# Interface mutations in a helical minibinder designed against MobC

Target, the plasmid mobilization relaxosome protein MobC from Enterobacterales: MSYRDRYQRKHSITLCLNDDELKQVEELALNLQKPKATAIRELILNKQSTLKKSINRNINSDVVYQLNKIGVNINQISRAINTDIDKFISHDFAEDFLNVFEEIITEIELIKSKI

Starting binder, 66 residues: SNLEEILESQVKELVALALFKLKELKKSGKASEKMLERVVRIIRKLMSFFPLDWSEIEKKIEELMQ

In silico complex, binder last:
Amino acid sequence: MSYRDRYQRKHSITLCLNDDELKQVEELALNLQKPKATAIRELILNKQSTLKKSINRNINSDVVYQLNKIGVNINQISRAINTDIDKFISHDFAEDFLNVFEEIITEIELIKSKI
Amino acid sequence: SNLEEILESQVKELVALALFKLKELKKSGKASEKMLERVVRIIRKLMSFFPLDWSEIEKKIEELMQ
């Protein structure tokens, strides 16, 4: 069963290119070893898919990075409690402890703005 | 989303840790009223990130700050 003969492309567009633009299309076609029209079509279809994946990946990566920072700060707080509770509750270290919480709040605000 | 659920879990843990700090500072008798109020503001800010049932936490804050 051959479907190449039945699924001919029916629509065409005209592109007017200057010399530099034509040269770039010719280089693309040479690199892909395909006719110019095929090379342009493949570039457009691939770029749309790649752009979508890159955008989603960057957003998720940035959020994951911020969540990891929050996790590290939570671990620091838990370790301080477990290692020396008298030091953790002392007035001398209360300011440092509260500064860490306020830093975490800022990080949470950043994540909430992105999701 | 999975990321939002992770953040919610972290916020719950942070509220618990901050409340524990409030309890221990109050018990010590050494913390200033301004420091205790700062911790309360931190707890309430953390709770504001998610519309969970925080009534038990608010009750404990009120008991400690009497």
């Amino acid at each position: 069963m051959s479907y190449r003969d039945r699924y001919q492309r029916k629509h065409s567009i005209t592109l007017c290119l200057n010399d530099d633009e034509l040269k770039q299309v010719e280089e693309l076609a040479l690199n892909l070893q395909k006719p110019k029209a095929t090379a342009i079509r493949e570039l457009i279809l691939n770029k749309q898919s790649t752009l979508k994946k890159s955008i989603n990946r960057n957003i998720n990566s940035d959020v994951v990075y911020q969540l990891n920072k929050i996790g590290v700060n939570i671990n620091q707080i838990s370790r301080a409690i477990n290692t020396d509770i008298d030091k953790f509750i002392s007035h001398d270290f209360a300011e440092d402890f509260l500064n860490v919480f306020e830093e975490i709040i800022t990080e949470i605000e950043l994540i909430k703005s992105k999701i | 989303s999975n990321l939002e659920e992770i953040l919610e879990s972290q916020v719950k843990e942070l509220v618990a840790l901050a409340l524990f700090k409030l309890k221990e500072l109050k018990k010590s008798g050494k913390a200033s009223e301004k420091m205790l109020e700062r911790v309360v503001r931190i707890i309430r800010k953390l709770m504001s990130f998610f519309p969970l049932d925080w009534s038990e936490i608010e009750k404990k804050i009120e008991e400690l700050m009497q």

The site lay on the C-terminal helices of the target sequence. Its surface was largely hydrophobic, with target L67, I70, I74, I77, I81 and F88 along one side and L98, F101, I105 and I108 along the other. Target E95, E102 and E109 formed an acidic edge. The binder met this surface with helices 1 and 2, while helix 3 made no lasting contact.

All structures and effects on binding described here were computed, not measured. Each mutant was made from the best design so far and compared with it, and mutations always refer to the binder.

## The two contact helices and the helix behind them

L7Y replaced a helix 1 leucine that touched target L67, I108, I111 and K112. The mutant scored below the starting design and was dropped. Tyrosine reached the same residues, while binder L3 lost contact with target L67. The larger, more polar ring may have fitted this mostly aliphatic patch less well, although the contacts changed little.

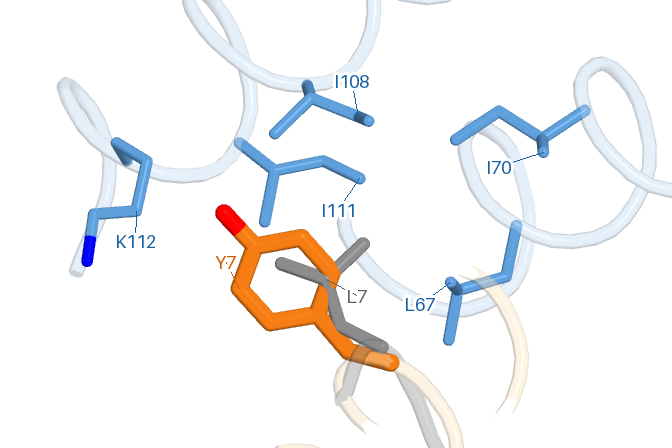
L7Y is shown with the old side chain in gray, the new one in orange, and target L67, I70, I108, I111 and K112 in blue. Dashes in these pictures mark polar contacts in a single prediction; only those that persist from model to model count as bonds in the text.

Q10R+L46P altered both contact helices. Binder Q10 had hydrogen-bonded to the backbone of target L67 and rested against I70 and I74, while binder L46 lay on target F101 and I105. The pair was strongly disfavored by the calculation and was discarded. No reliable bound arrangement emerged. Proline could have disrupted helix 2, and arginine could have brought charge into a nonpolar region, but their effects were not separated.

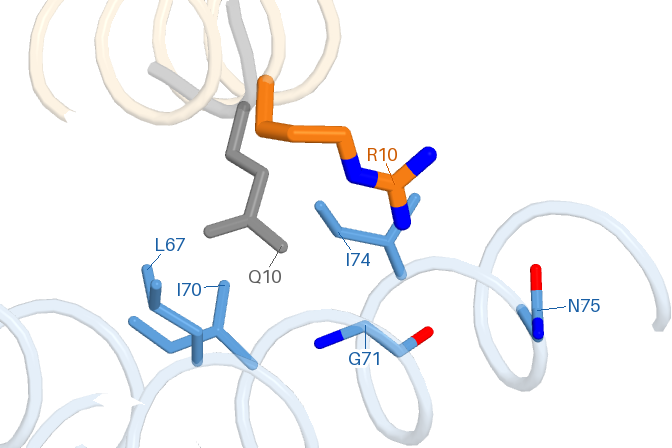
Q10R is overlaid on the earlier design's pose, near target L67, I70, G71, I74 and N75.

I57T changed a helix 3 residue that had no persistent contact with the target. Predicted binding was essentially unchanged, and the starting design was retained. Threonine also stayed clear of the interface, which probably explained the tolerance.

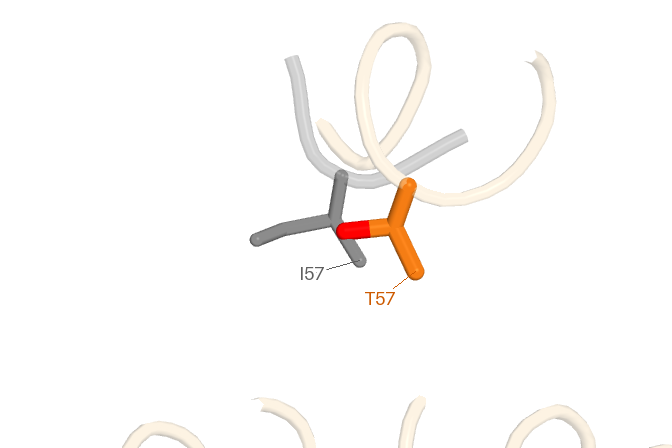
I57T is shown with no target residue near enough to be drawn.

L46R exchanged the helix 2 leucine that covered target F101 and I105 for arginine. This mutant was predicted to bind far worse and was rejected. It could not be placed on the target with confidence. Burying a charge against hydrophobic side chains is costly, so the result suggested a need for a nonpolar residue here, and made L46P a plausible contributor to the earlier loss.

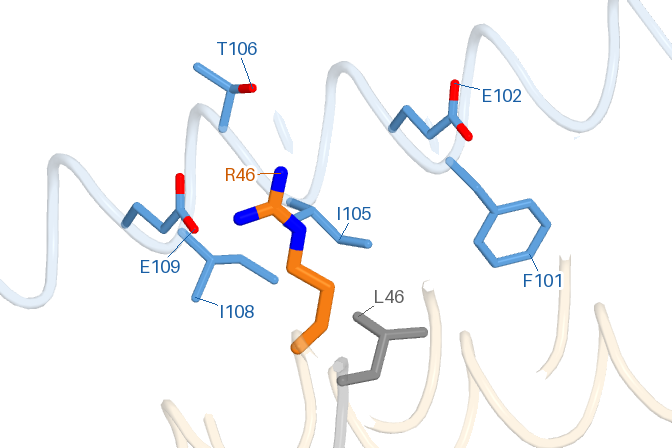
L46R is overlaid on the earlier design's pose, near target F101, E102, I105 and E109.

## Around target F88 and H91, and the outer helix

K21A shortened a helix 1 lysine that hydrogen-bonded to the backbone of target F88 and lay against F88, A94 and F97. The mutant outperformed the starting design in silico and became the best design so far. Alanine touched only target F88, but its neighbors rearranged. Binder L17 gained target S78, binder L25 gained target I89, and binder E24 shifted from target I89 to I85, while binder F20 lost target I85 and F88. Removing a long, charged side chain may have let the helix settle more comfortably, outweighing the lost hydrogen bond.

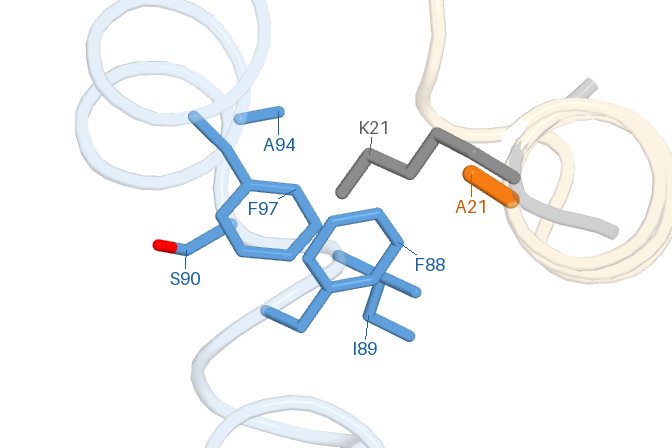
K21A is shown beside target F88, I89, S90, A94 and F97.

M35R replaced a helix 2 methionine in contact with target H91, A94 and E95. It scored about level with the K21A design and was not kept. Arginine hydrogen-bonded to the side chain and backbone of target H91, formed a salt bridge with E95 and reached L98, while binder F49 lost its packing against target K112. The new polar bonds may only have repaid the cost of removing water from the groups involved.

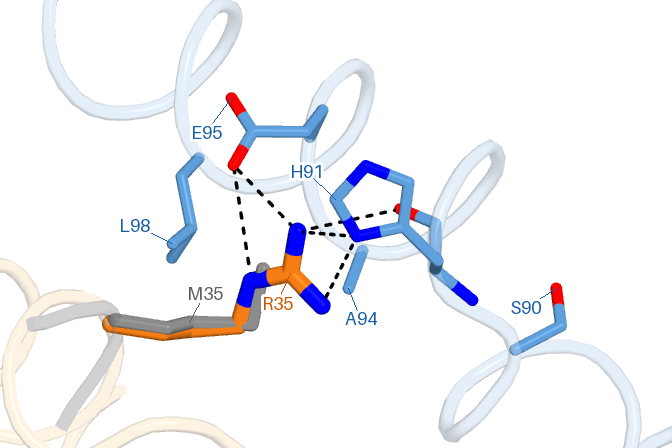
M35R is shown with target S90, H91, A94, E95 and L98.

I57T was then tested on the K21A background, where the isoleucine still lay outside the interface. The calculation showed no clear preference, and isoleucine stayed. As before, threonine found no stable partner on the target.

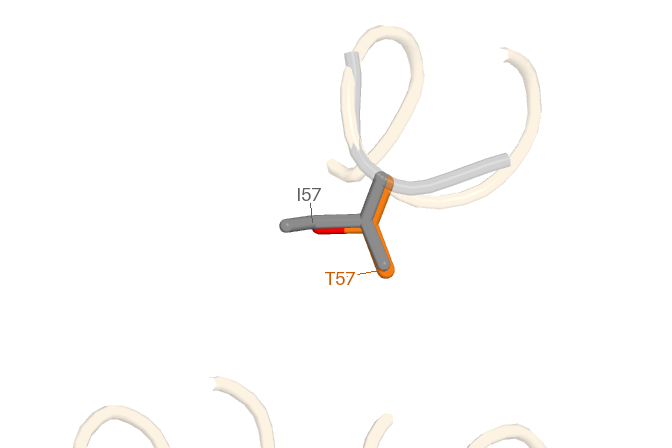
I57T is shown on the K21A background, with no target residue in range.

## The hydrophobic center and its surroundings

A18Q+F49I changed an alanine facing target F101 and a phenylalanine that spanned target I105, I108, E109 and K112, with a backbone hydrogen bond to K112. The combination was predicted to impair binding and was set aside. Binder Q18 still met target F101. Binder I49 kept the hydrogen bond but no longer lay against target I105 or K112. Binder V11 and F50 picked up target I108 and K112, respectively, whereas binder L3 lost target L67 and binder K45 lost its salt bridge to target E109. Reduced coverage at position 49 or a polar amide at position 18 could each have been responsible.

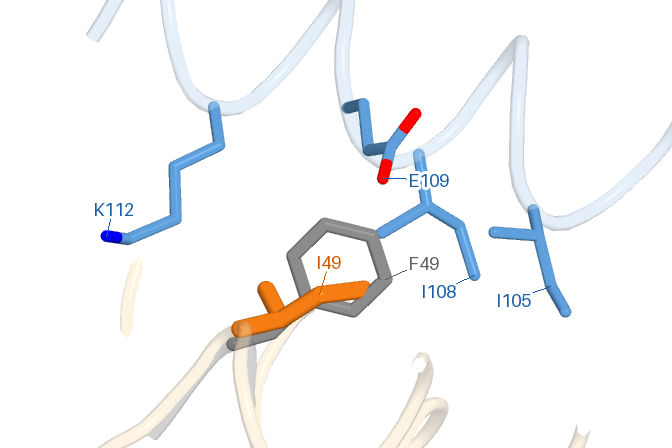
F49I is shown against target I105, I108, E109 and K112.

L14F+A21T enlarged two helix 1 residues: the leucine touched target I74, F101 and I104, and the alanine touched target F88. The mutant underperformed in silico, leaving K21A as the best design so far. Both new side chains kept their predecessors' partners, and binder L3, Q10 and V11 added contacts with target N60, L67 and I108, respectively. These gains did not explain the result. Crowding at either position, or the lower helix propensity of threonine, was a possible cause.

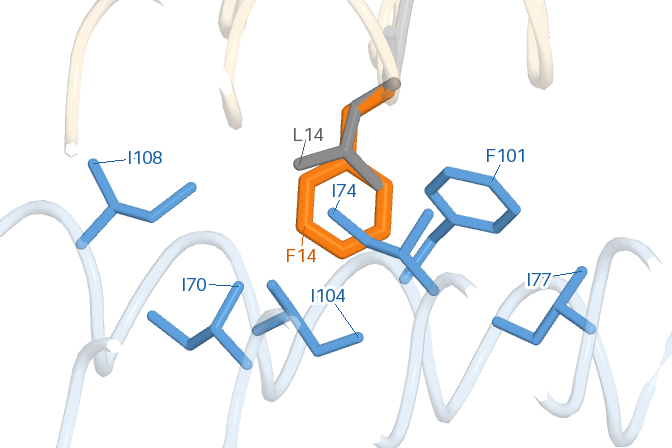
L14F is shown among target I70, I74, I77, F101, I104 and I108.

M65E introduced an acid near the end of binder helix 3, where methionine had no regular target partner. The effect on predicted binding was negligible, and the mutation was not adopted. Glutamate likewise made no lasting contact and was presumably too distant to matter.

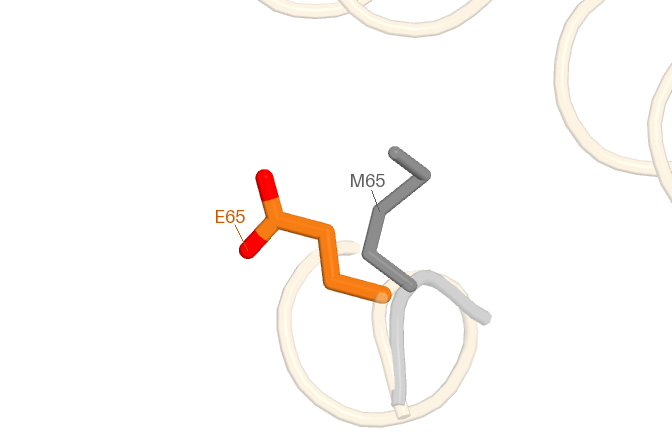
Binder M65E is shown without target residues, none being close enough to draw.

E13Q+L14A neutralized a glutamate lying against target I74 and truncated the leucine that touched target I74, F101 and I104. The pair was favored by the calculation and was carried forward with K21A. Binder Q13 remained on target I74, and binder A14 only grazed target F101. Binder L17 now reached F101 as well, while binder S28 drew away from target I89. A smaller residue at position 14 may have eased the fit, consistent with the result for the mutant containing L14F. Removing a charge beside target I74 may also have helped, and neither mutation was tested alone.

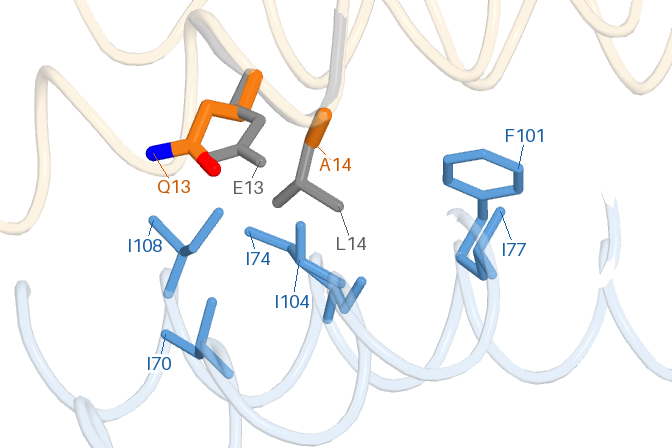
E13Q+L14A is shown with target I70, I74, I77, F101, I104 and I108.

S28A+I42L replaced a serine at the fringe of target I89 and an isoleucine seated on target L98, F101, E102 and I105. It scored below the best design so far and was not retained. Binder A28 made fuller contact with target I89 and binder M35 gained target L98, but binder L42 lost target F101. The branching of isoleucine may have suited this surface better, although S28A could have shared in the loss.

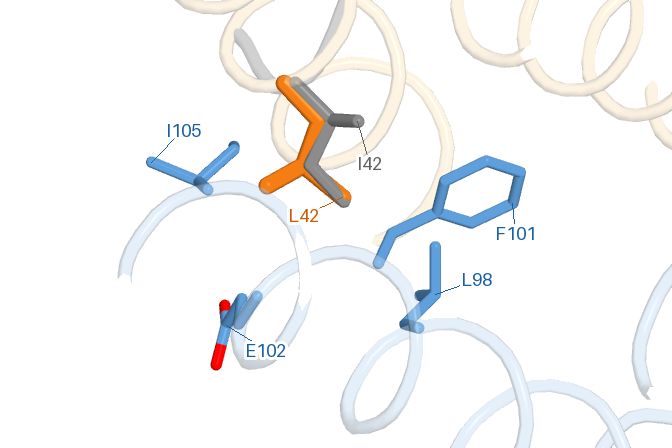
I42L is shown facing target L98, F101, E102 and I105.

A16P+V39A combined a change at a helix 1 alanine outside the interface with truncation of a valine resting on target L98. The mutant was predicted to bind worse, and both mutations were dropped. Binder P16 had no steady partner, binder A39 scarcely reached target L98, and binder L25 lost target I89. Proline, which lacks the backbone NH used in helical hydrogen bonds, may have distorted helix 1, and thinner coverage of L98 may have contributed.

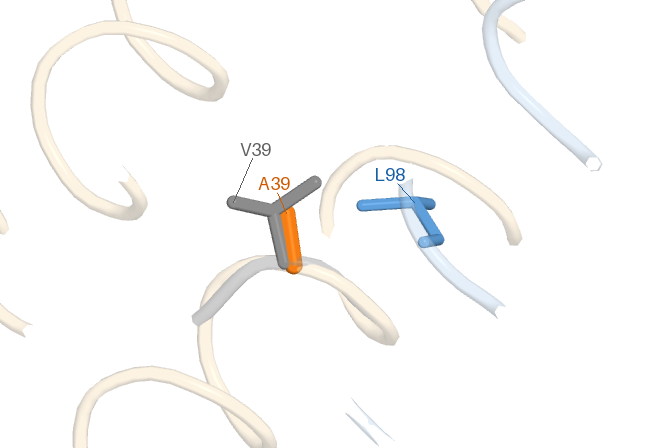
V39A is shown next to target L98.

## The ends of the interface and the acidic edge

M35R was revisited on the E13Q+L14A+K21A background, where methionine touched target H91 and A94. It performed comparably in silico and was not kept. Arginine again formed hydrogen bonds with target H91, a salt bridge with E95 and a contact with L98. Competition from water probably limited the value of these polar bonds.

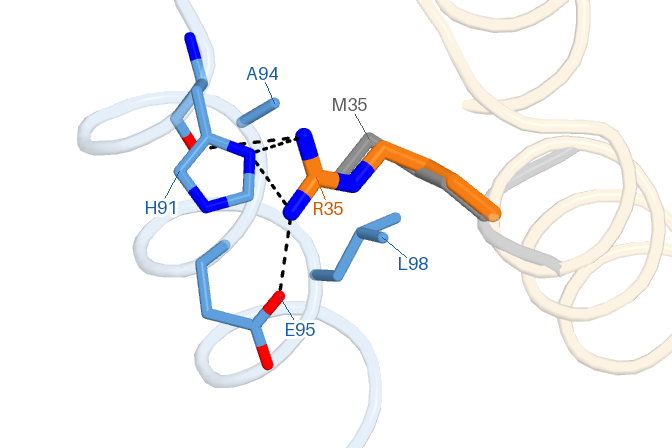
M35R is shown beside target H91, A94, E95 and L98.

L3A trimmed a leucine near the binder's N-terminus that covered target V63 and L67. The calculation neither favored nor disfavored it, so leucine remained. Alanine only brushed those residues, suggesting that this end contributed little. By inference, the loss of the L3 contact with target L67 in earlier mutants was unlikely to explain their decline.

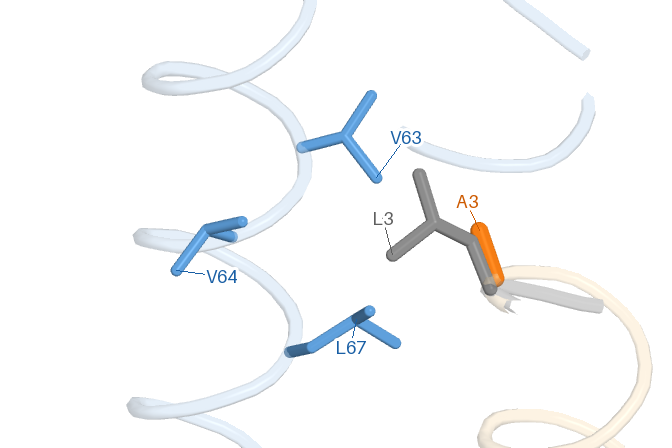
L3A is shown near target V63, V64 and L67.

L3A+M35R altered opposite ends of the interface, where leucine met target V63 and L67 and methionine met target H91 and A94. The pair scored on a par with the best design so far, which was retained. Binder A3 made only marginal contact, while binder R35 hydrogen-bonded to target H91 and paired with E95. The result agreed with the neutral behavior of each mutation alone.

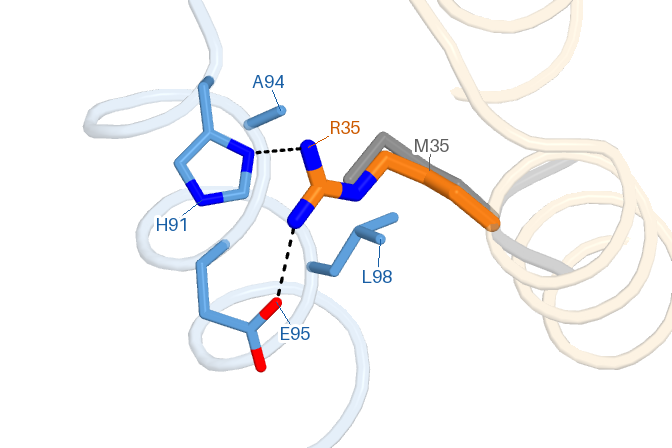
M35R from the L3A+M35R mutant is shown with target H91, A94, E95 and L98.

F20L+I42R replaced a phenylalanine lying on target I81 and I85 and the isoleucine contacting target L98, F101, E102 and I105. This mutant was disfavored by the calculation and was discarded. Binder L20 kept only target I81. Binder R42 lost target L98 and formed a salt bridge with E102, while binder R38 lost its bonds to target E102 and N99. Smaller packing changes occurred elsewhere. The new arginine may simply have taken over an existing charge pair at the expense of hydrophobic fit, although the smaller residue at position 20 could also have mattered.

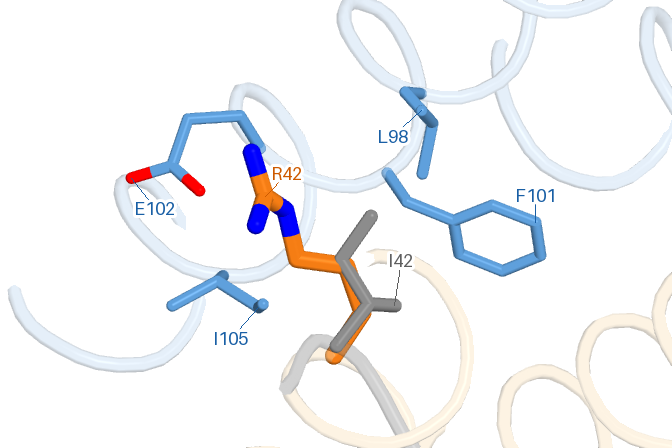
I42R is shown against target L98, F101, E102 and I105.

M35R+V40A changed the methionine beside target H91 and A94 together with a helix 2 valine that had no sustained target contact. Predicted binding stayed about the same, and neither mutation was adopted. Binder R35 bonded to target H91 and E95 as before, and binder A40 stayed off the interface, where the smaller side chain appeared to be tolerated.

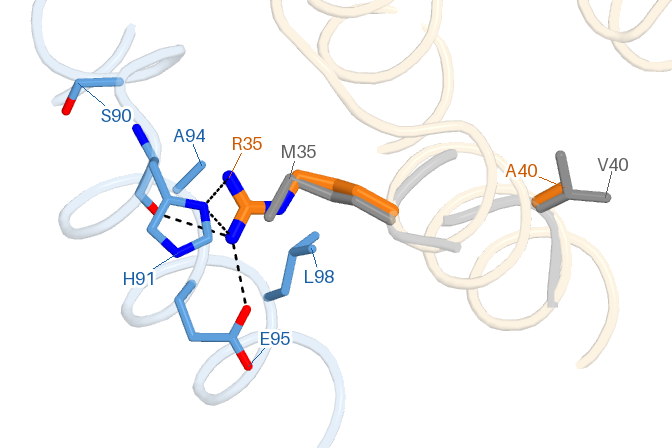
M35R+V40A is shown with target S90, H91, A94, E95 and L98.

S32P+M35R altered a loop serine outside the interface along with the methionine touching target H91 and A94. The mutant scored similarly to the best design so far and did not replace it. Binder R35 again engaged target H91 and E95, and binder P32 made no persistent contact. Proline was probably easier to accommodate in this loop than within a helix.

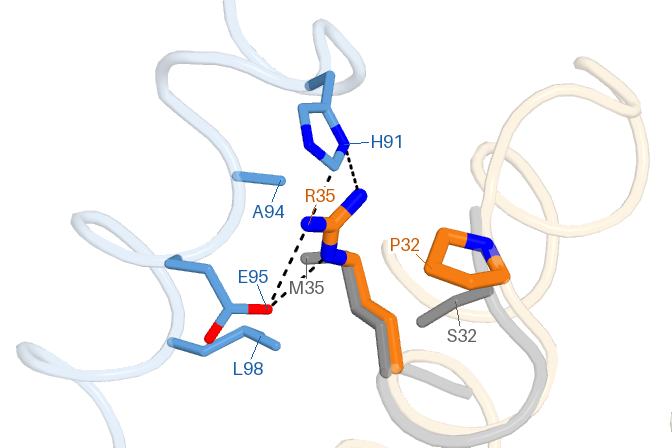
S32P+M35R is shown with target H91, A94, E95 and L98.

## The interface as a whole

The best design overall carried E13Q+L14A+K21A. It was predicted to bind far better than the starting design, and its interface was modelled with confidence.

Final binder: SNLEEILESQVKQAVALALFALKELKKSGKASEKMLERVVRIIRKLMSFFPLDWSEIEKKIEELMQ

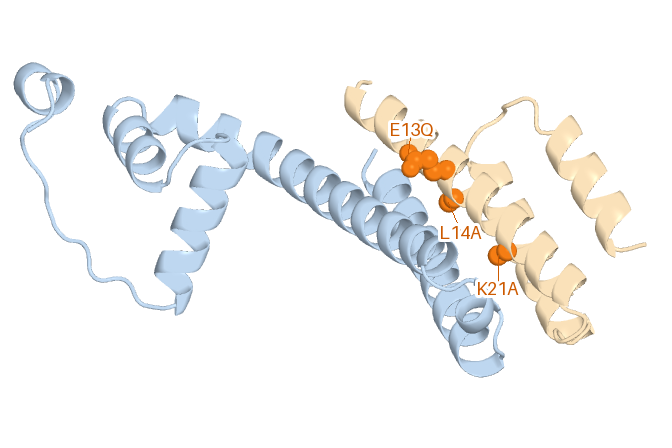
The final complex is shown with the target in pale blue, the binder in pale orange and the side chains that differ from the start as orange spheres.

The predictions favored a mostly nonpolar face built from two intact helices. On helix 1, binder L7 covered target L67, I108 and I111, binder L17 and A18 met target F101, and binder F20 covered target I81 and I85. On helix 2, binder V39, I42, L46 and F49 followed the target ridge from L98 to I108. Single mutations supported leucine at positions 7 and, most strongly, 46. Support for keeping A18, F20, V39, I42 and the aromatic F49 came only from double mutants.

Within that face, the calculation preferred alanine at position 21, and alanine at 14 together with neutral glutamine at 13. Polar contacts persisted from binder Q10 to the target L67 backbone, from binder R38 to target N99 and E102, and from binder K45 to target E109. Extra polar bonds at position 35 brought no predicted gain, and the changes tried at binder positions 3, 32, 40, 57 and 65 were tolerated. The predictions argued against arginine at 46 and tyrosine at 7 and, less directly, against proline in the contact helices, arginine at 10 or 42, and added bulk at 14, 18 or 21.